Fitting a helical minibinder to a glyoxalase

A protein surface that mixes charged side chains, small nonpolar groups and exposed backbone poses an awkward problem. A binder has to cover the greasy parts while compensating any polar group it takes away from water. The site considered here, on a glyoxalase from Micrococcales, spreads such a mixture over helices and loops, and a 94-residue minibinder meets it with two helices. All structures and binding outcomes here are computed estimates, untested by experiment.

Target sequence: MFLHHVQLSMGSGKETLARSFYVGALGLTEVPKPPSLQQRGGCWFRAFEGEQVVAEVHLGVDQNFVPSGKAHPAFLVKNIATLEAMARRIESGGHELSWVERHSFEGYQRFHCRDPFGNRIEILARGLNNN

Starting binder: SKEERIALLEEQIEELEQALENFKDNLKNMKDIKKIEEKFAKKNKGKLSKETEKQSKIWIKYYSQSIKDYKEMIKETKEALKKKRKELKKVKNS

Predicted starting complex, target first:
Amino acid sequence: MFLHHVQLSMGSGKETLARSFYVGALGLTEVPKPPSLQQRGGCWFRAFEGEQVVAEVHLGVDQNFVPSGKAHPAFLVKNIATLEAMARRIESGGHELSWVERHSFEGYQRFHCRDPFGNRIEILARGLNNN
Amino acid sequence: SKEERIALLEEQIEELEQALENFKDNLKNMKDIKKIEEKFAKKNKGKLSKETEKQSKIWIKYYSQSIKDYKEMIKETKEALKKKRKELKKVKNS
Repeated sequence: MFLHHVQLSMGSGKETLARSFYVGALGLTEVPKPPSLQQRGGCWFRAFEGEQVVAEVHLGVDQNFVPSGKAHPAFLVKNIATLEAMARRIESGGHELSWVERHSFEGYQRFHCRDPFGNRIEILARGLNNN
Repeated sequence: SKEERIALLEEQIEELEQALENFKDNLKNMKDIKKIEEKFAKKNKGKLSKETEKQSKIWIKYYSQSIKDYKEMIKETKEALKKKRKELKKVKNS
């Protein structure tokens, strides 16, 4: 069994905000939605390693969306330098970001942030947590 | 300190350059996909069901809006880079 995608919620007509965050800050690639789903609004994004899809995020419109305080996807990035650069891009975009849990997961360093819609996102890289 | 401010500005420039590259790559991708769909619709004009023609128009509208958004984000990112590069030059010469 492999994870094919994660579904997250977004505001109606807010595709520009989704693109700014998921492409500009996270570096994902937007892919077109099937025509049967495009009238619903929203955006789909993929991460690639070479030609292979390694992660996929579906942002779907939900007018009654209330962000979870805890539920979130987690994305693994190449290394600590990439993790830190991504955090700076997210912060430069004015998005909430926390390093409070940076060292709490043995074998990794990580941060949590909120996308423009309040979805909690975790980003992590392999790394040591000692002095 | 002057050195700390230079380092911060260089980091900010690097991040804006990465965002710009990400937007440019996605703009190109959306333009390429739109061209393929437009060619398909033109080649098959009058040969498609009403449902298929409706779906093709929905695709083209989606790509056109996505292209517009990336063009605007590219413009804004280039303006931000110009401002940051000017500030960096000023700090280095102070």

The binder's first helix runs past the target's Arg88 and Arg89, across Val23 and Gly24, and along the loop carrying Glu30 and Pro32. Its second helix spans the target from Pro35 to Arg19. Each trial is compared with the baseline, meaning the best design so far.

Think of Q55E, in the second helix, as a predicted upgrade to binding. Glutamate rests against the target's Pro35 just as glutamine did, and the binder's Ile58 now touches that proline too. The new charge has no evident partner, so the contacts explain little of the gain. Glu55 joins the baseline.

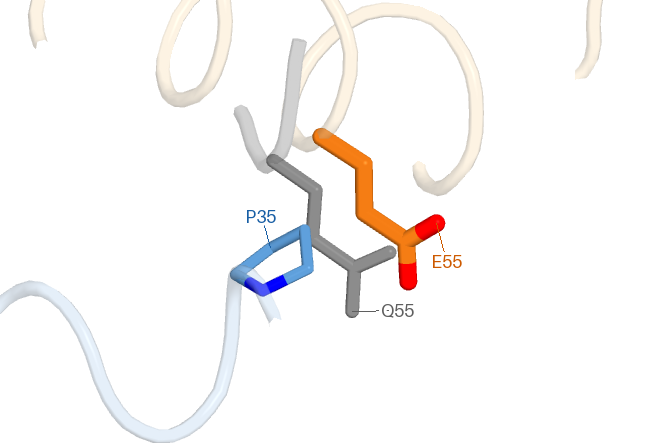
Q55E beside target Pro35, with the old side chain in gray, the new one in orange and target residues in blue. These views use one predicted model apiece and draw its polar contacts as dashes; the text follows the consensus of the predictions, so the two can differ.

Next, E55F is examined, and predicted binding is diminished by it. Glutamate lay against the target's Pro35, but the phenylalanine variant cannot be placed reliably. Aromatic rings often stack well on proline, yet this position seems to prefer a polar group. Glu55 stays.

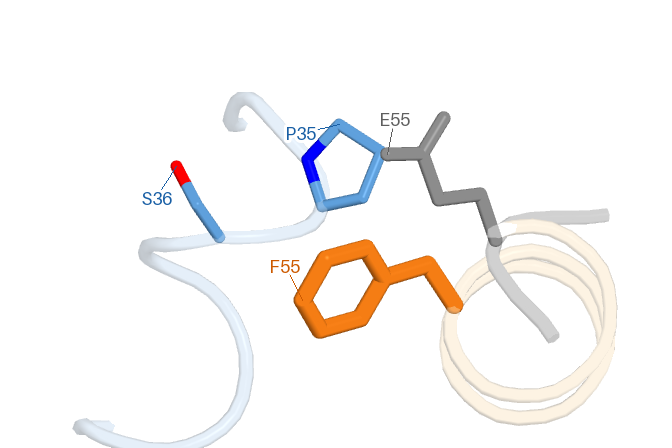
E55F with target Pro35 and Ser36.

The likely effect of I33Y, in the first helix, is that binding gets weaker. The binder's Ile33 has no consistent target contact in this baseline, and the tyrosine variant has no dependable pose, leaving the cause unclear. The edit is set aside.

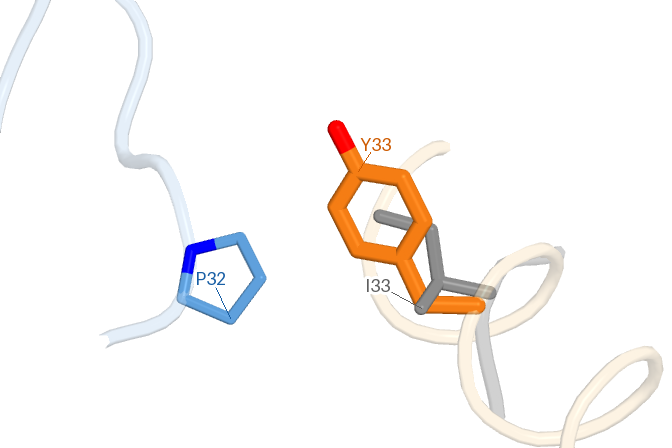
I33Y near target Pro32.

The N22Q variant is predicted to be far less able to bind. In the first helix, the binder's Asn22 lies against the target's Val23 and hydrogen bonds to the backbone of Val23 and Gly24. Glutamine offers the same amide one carbon farther out, yet yields no convincing complex, which suggests that reach matters here.

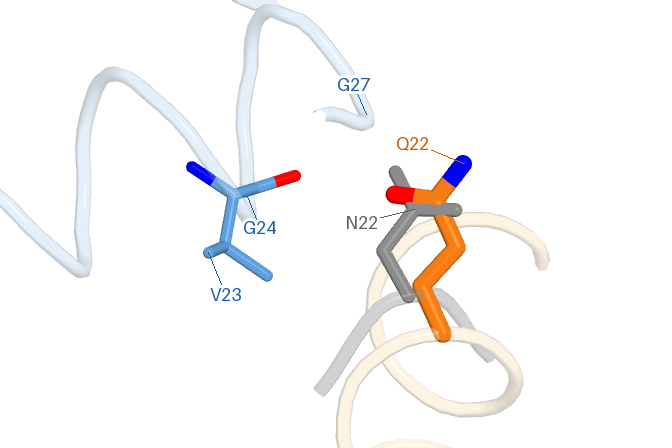
N22Q overlaid on the baseline pose, with target Val23, Gly24 and Gly27.

With F23G, the binder is expected to bind much less avidly. The ring of its Phe23 covers the target's Ser20, Val23 and Gly24, and without it the docking becomes uncertain. Glycine removes that nonpolar cover and also tends to loosen helices, so either effect could contribute.

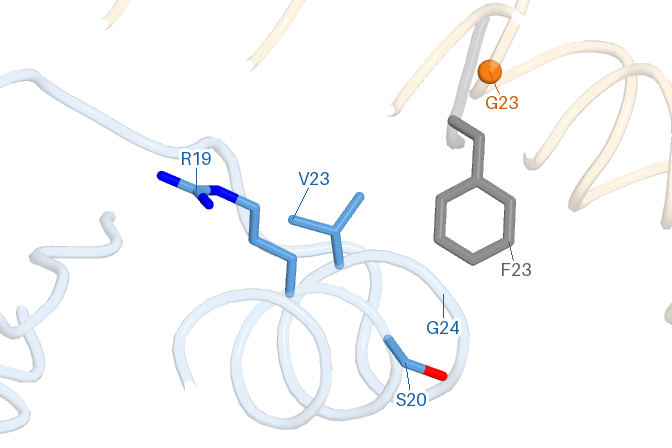
F23G overlaid on the baseline pose, with target Ser20, Val23 and Gly24.

Think of Y70L as a large predicted downgrade. From the second helix, the binder's Tyr70 leans on the target's Arg19 and Val23 and hydrogen bonds to Glu30. Leucine keeps some nonpolar bulk but has neither ring nor hydroxyl, which may be why no clear binding mode emerges.

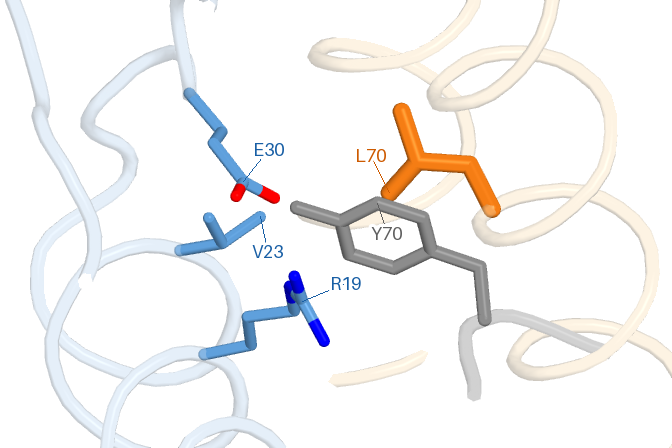
Y70L with target Arg19, Val23 and Glu30.

Here E15R, A19T and M30R are examined together, and modeled binding is greatly diminished. In the baseline, binder Glu15 forms a salt bridge with target Arg88, binder Ala19 sits on target Gly24, and binder Met30 touches target Glu30. The variant has no trustworthy pose. Charge repulsion at position 15 and crowding at 19 are plausible, but no single edit can be blamed.

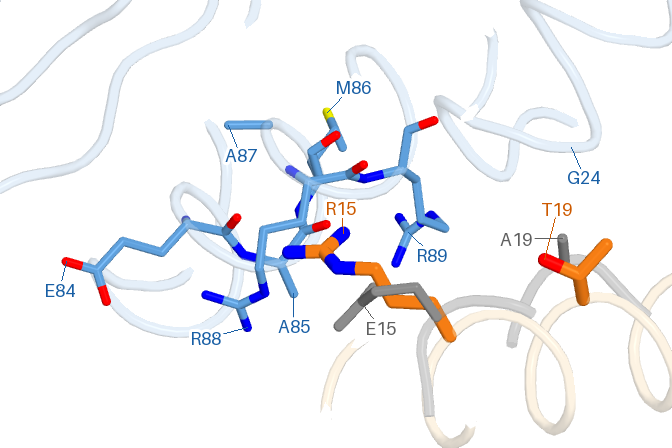
E15R and A19T overlaid on the baseline pose, with target Gly24, Arg88 and Arg89.

The likely effect of Y70R is that binding gets much weaker. Arginine could in principle pair with the target's Glu30, tyrosine's hydrogen bond partner, but it also brings positive charge toward the target's Arg19, and the complex is left poorly defined. Together with the leucine result, this suggests a need for a flat ring with a polar tip.

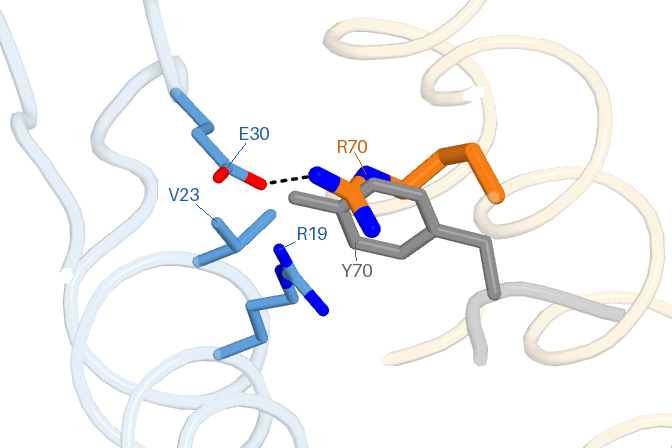
Y70R with target Arg19, Val23 and Glu30.

The N22L variant is computed to be far less able to bind. Leucine is close to asparagine in size, but its side chain cannot hydrogen bond to the target backbone at Val23 and Gly24, and no reliable placement is found. Size alone appears insufficient, so the binder keeps Asn22.

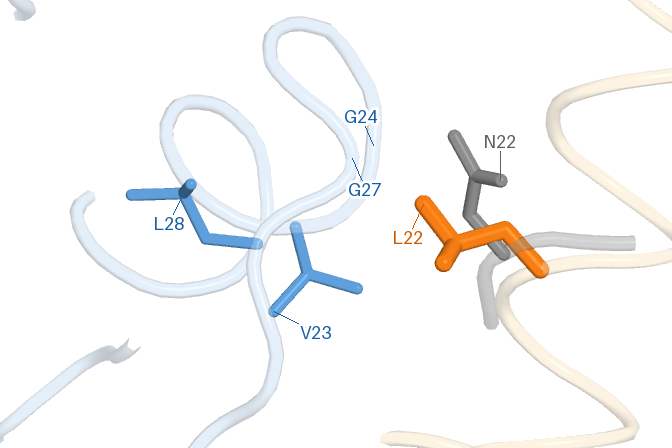
N22L overlaid on the baseline pose, with target Val23, Gly24, Gly27 and Leu28.

With N26R, the binder is predicted to hold the target much less tightly. Its Asn26, a helical turn beyond Asn22, touches the target's Val23 and hydrogen bonds to the backbone of Glu30. Arginine may be too long for such a close approach, though the variant's pose is too uncertain to show this.

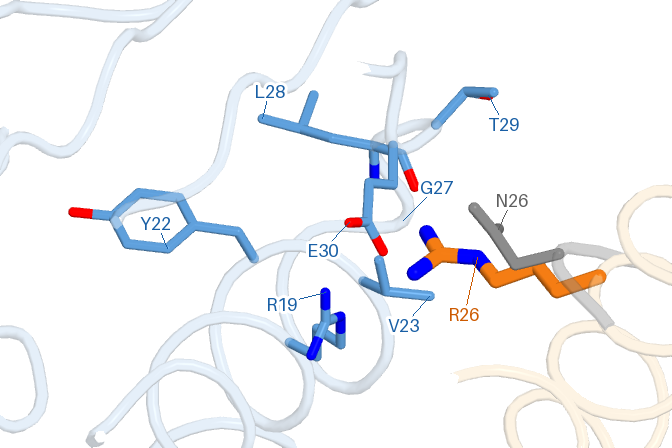
N26R overlaid on the baseline pose, with target Val23, Thr29 and Glu30.

Think of E11N, Q18Y and I33Y together as a large predicted upgrade. The binder's Asn11 gives up glutamate's contact with target Arg88. Its Tyr18 keeps glutamine's contact with target Arg89 and also reaches Gly27, while its Tyr33 settles against target Pro32. Elsewhere, binder Met73 picks up target Thr16, although the salt bridge to target Arg88 disappears, as do hydrogen bonds from binder Asn22 and Ser66 to target Gly24 and Glu30, respectively.

Broader aromatic packing may outweigh those losses, but the credit belongs to the set. I33Y alone was unfavorable, so either its effect depends on its companions or they more than offset it. All three edits enter the baseline.

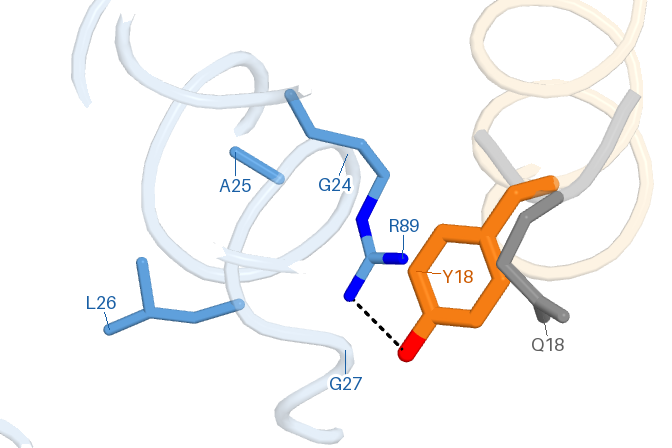
Q18Y with target Gly24 through Gly27 and Arg89.

When W59E is examined, predicted binding is enhanced. The binder's Trp59 spread over the target from Pro32 to Pro35, whereas glutamate touches only Pro35. Its neighbors adjust: binder Ile58 moves from target Pro35 to Gln39, and binder Tyr62 trades its hydrogen bond with target Glu30 for one to the backbone of Lys33. A smaller, polar residue may let the second helix sit more comfortably, even while covering less. Glu59 is carried forward.

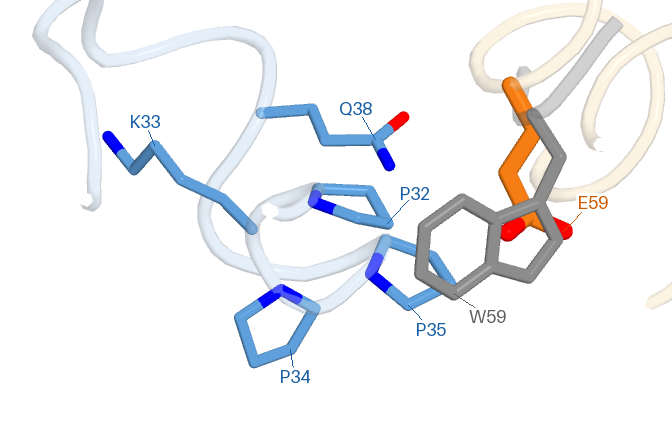
W59E with target Pro32 through Pro35 and Gln38.

The likely effect of Y62L is that binding gets neither stronger nor weaker. Leucine retains contact with the target's Gln38 but loses Pro32 and the backbone bond to Lys33, while binder Asp69 gains a hydrogen bond to target Thr16. Tyrosine's extra contacts seem dispensable or compensated. The baseline keeps Tyr62.

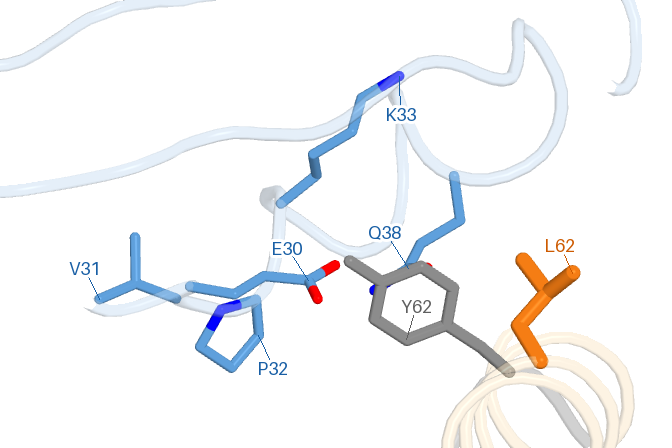
Y62L with target Pro32, Lys33 and Gln38.

The Y33W variant is expected to be about as able to bind as the baseline. Tryptophan stays on the target's Pro32 and extends to Val31, but the added surface brings no clear benefit, so the binder retains Tyr33.

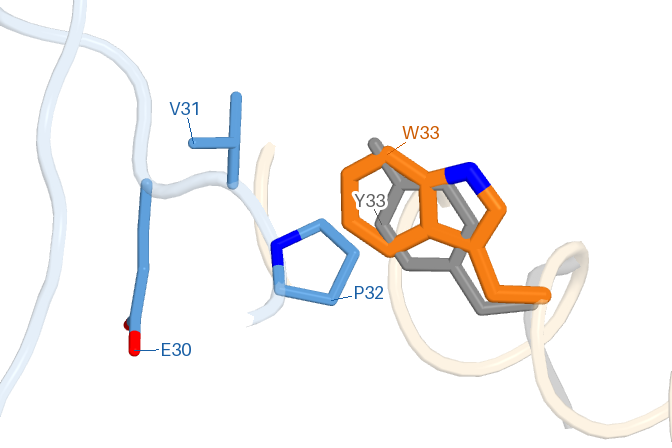
Y33W with target Glu30, Val31 and Pro32.

With N22D, the binder is predicted to bind far less avidly. Aspartate has nearly the shape of the asparagine that bonds to the backbone of target Val23, yet gives no settled complex. It is charged and cannot donate a hydrogen bond. All three replacements tried here point toward a short, neutral amide.

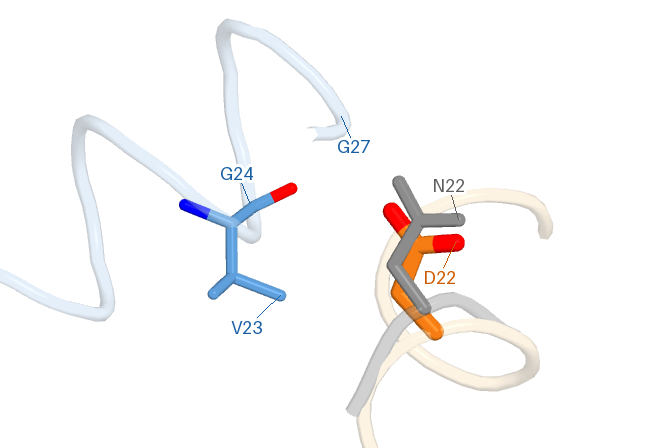
N22D overlaid on the baseline pose, with target Val23, Gly24 and Gly27.

Think of N26T as a large downgrade to modeled binding. Threonine only grazes the target's Val23 and Glu30, probably lacking the reach for asparagine's backbone hydrogen bond. Distant contacts shift too. Binder Glu15 leaves target Arg88 and touches Ser92 without its former hydrogen bond, binder Ile58 leaves target Gln39, and binder Tyr62 regains its bond to target Glu30. Asn26 stays in the binder.

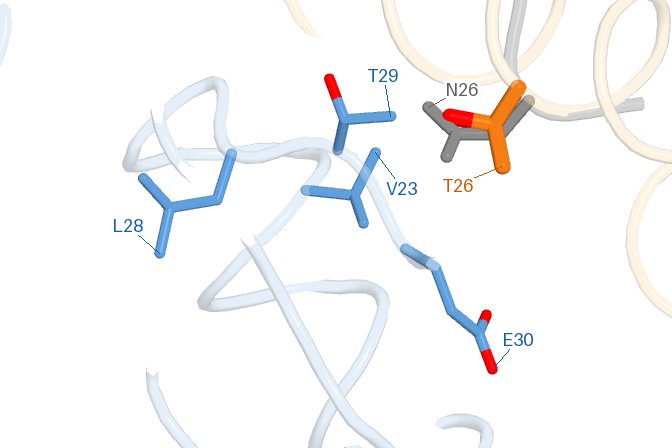
N26T with target Val23 and Leu28 through Glu30.

Here N26M, Y33L and E55A are examined as a set, and predicted binding is sharply diminished. Methionine lacks the amide that bonded to the backbone of target Glu30, leucine removes the ring on target Pro32, and alanine replaces a glutamate that no longer had a steady partner. No credible pose results. Earlier trials make position 26 a suspect, but this one cannot separate the edits.

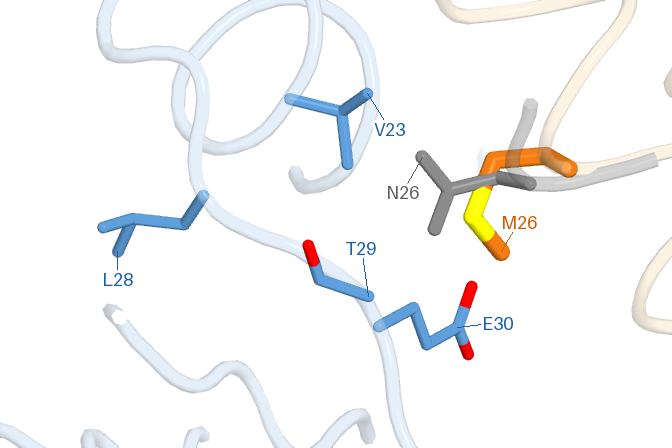
N26M overlaid on the baseline pose, with target Val23 and Leu28 through Glu30.

The likely effect of Y62F is that binding stays about the same. Like leucine, phenylalanine keeps the target's Gln38 while giving up Pro32 and the bond to Lys33, again suggesting that the hydroxyl adds little. The baseline is unchanged.

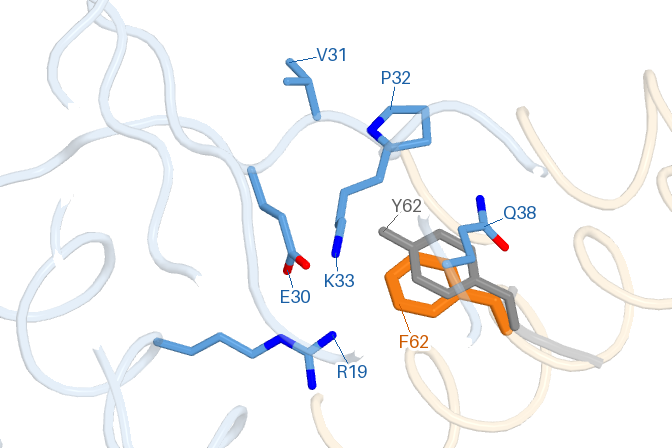
Y62F with target Pro32, Lys33 and Gln38.

The Y18F variant is predicted to leave the binder about as able to bind as before. The ring still lies against the target's Gly27 and Arg89 and adds Gly24, so this hydroxyl also looks optional. Binder Asn22 loses its bond to the backbone of target Val23, a caution that this bond alone may not explain asparagine's value. The baseline keeps Tyr18.

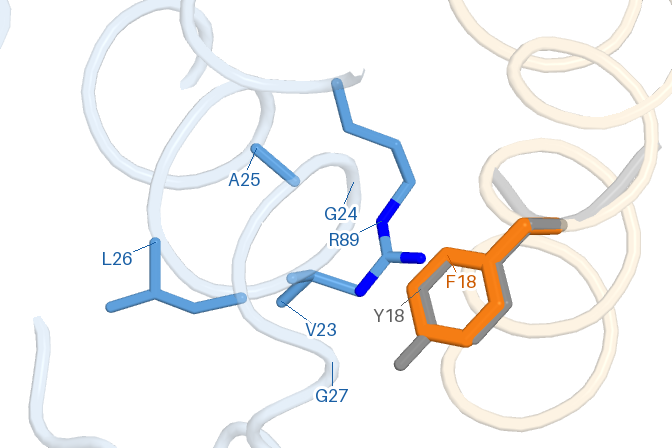
Y18F with target Gly24, Gly27 and Arg89.

The best design overall carries E11N, Q18Y, I33Y, Q55E and W59E. Its interface is modeled with confidence, and it is predicted to bind far better than the start.

Final binder: SKEERIALLENQIEELEYALENFKDNLKNMKDYKKIEEKFAKKNKGKLSKETEKESKIEIKYYSQSIKDYKEMIKETKEALKKKRKELKKVKNS

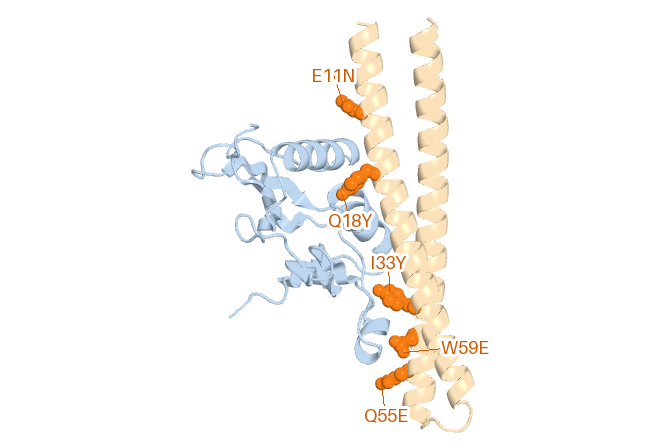
The whole final complex, with the target in pale blue, the binder in pale orange and side chains that differ from the start as orange spheres.

The predictions favor a binder anchored around the target's Val23 and Glu30. On the binder, that means short, neutral amides at 22 and 26 facing the target backbone, phenylalanine at 23 covering the target helix, and tyrosine at 70 offering both a ring and a hydrogen bond. Every replacement tried at these positions carries a large predicted cost, even the conservative ones.

Farther out, the predictions allow more choice. Tyrosine or phenylalanine serves at binder position 18, either of those or leucine at 62, and tyrosine or tryptophan at 33 when Asn11 and Tyr18 are present. Near the target's Pro35, glutamate is favored at binder positions 55 and 59. The things to avoid are bulky aromatics at those two positions, the combination of E15R, A19T and M30R, and any change in the length or charge of the central asparagines.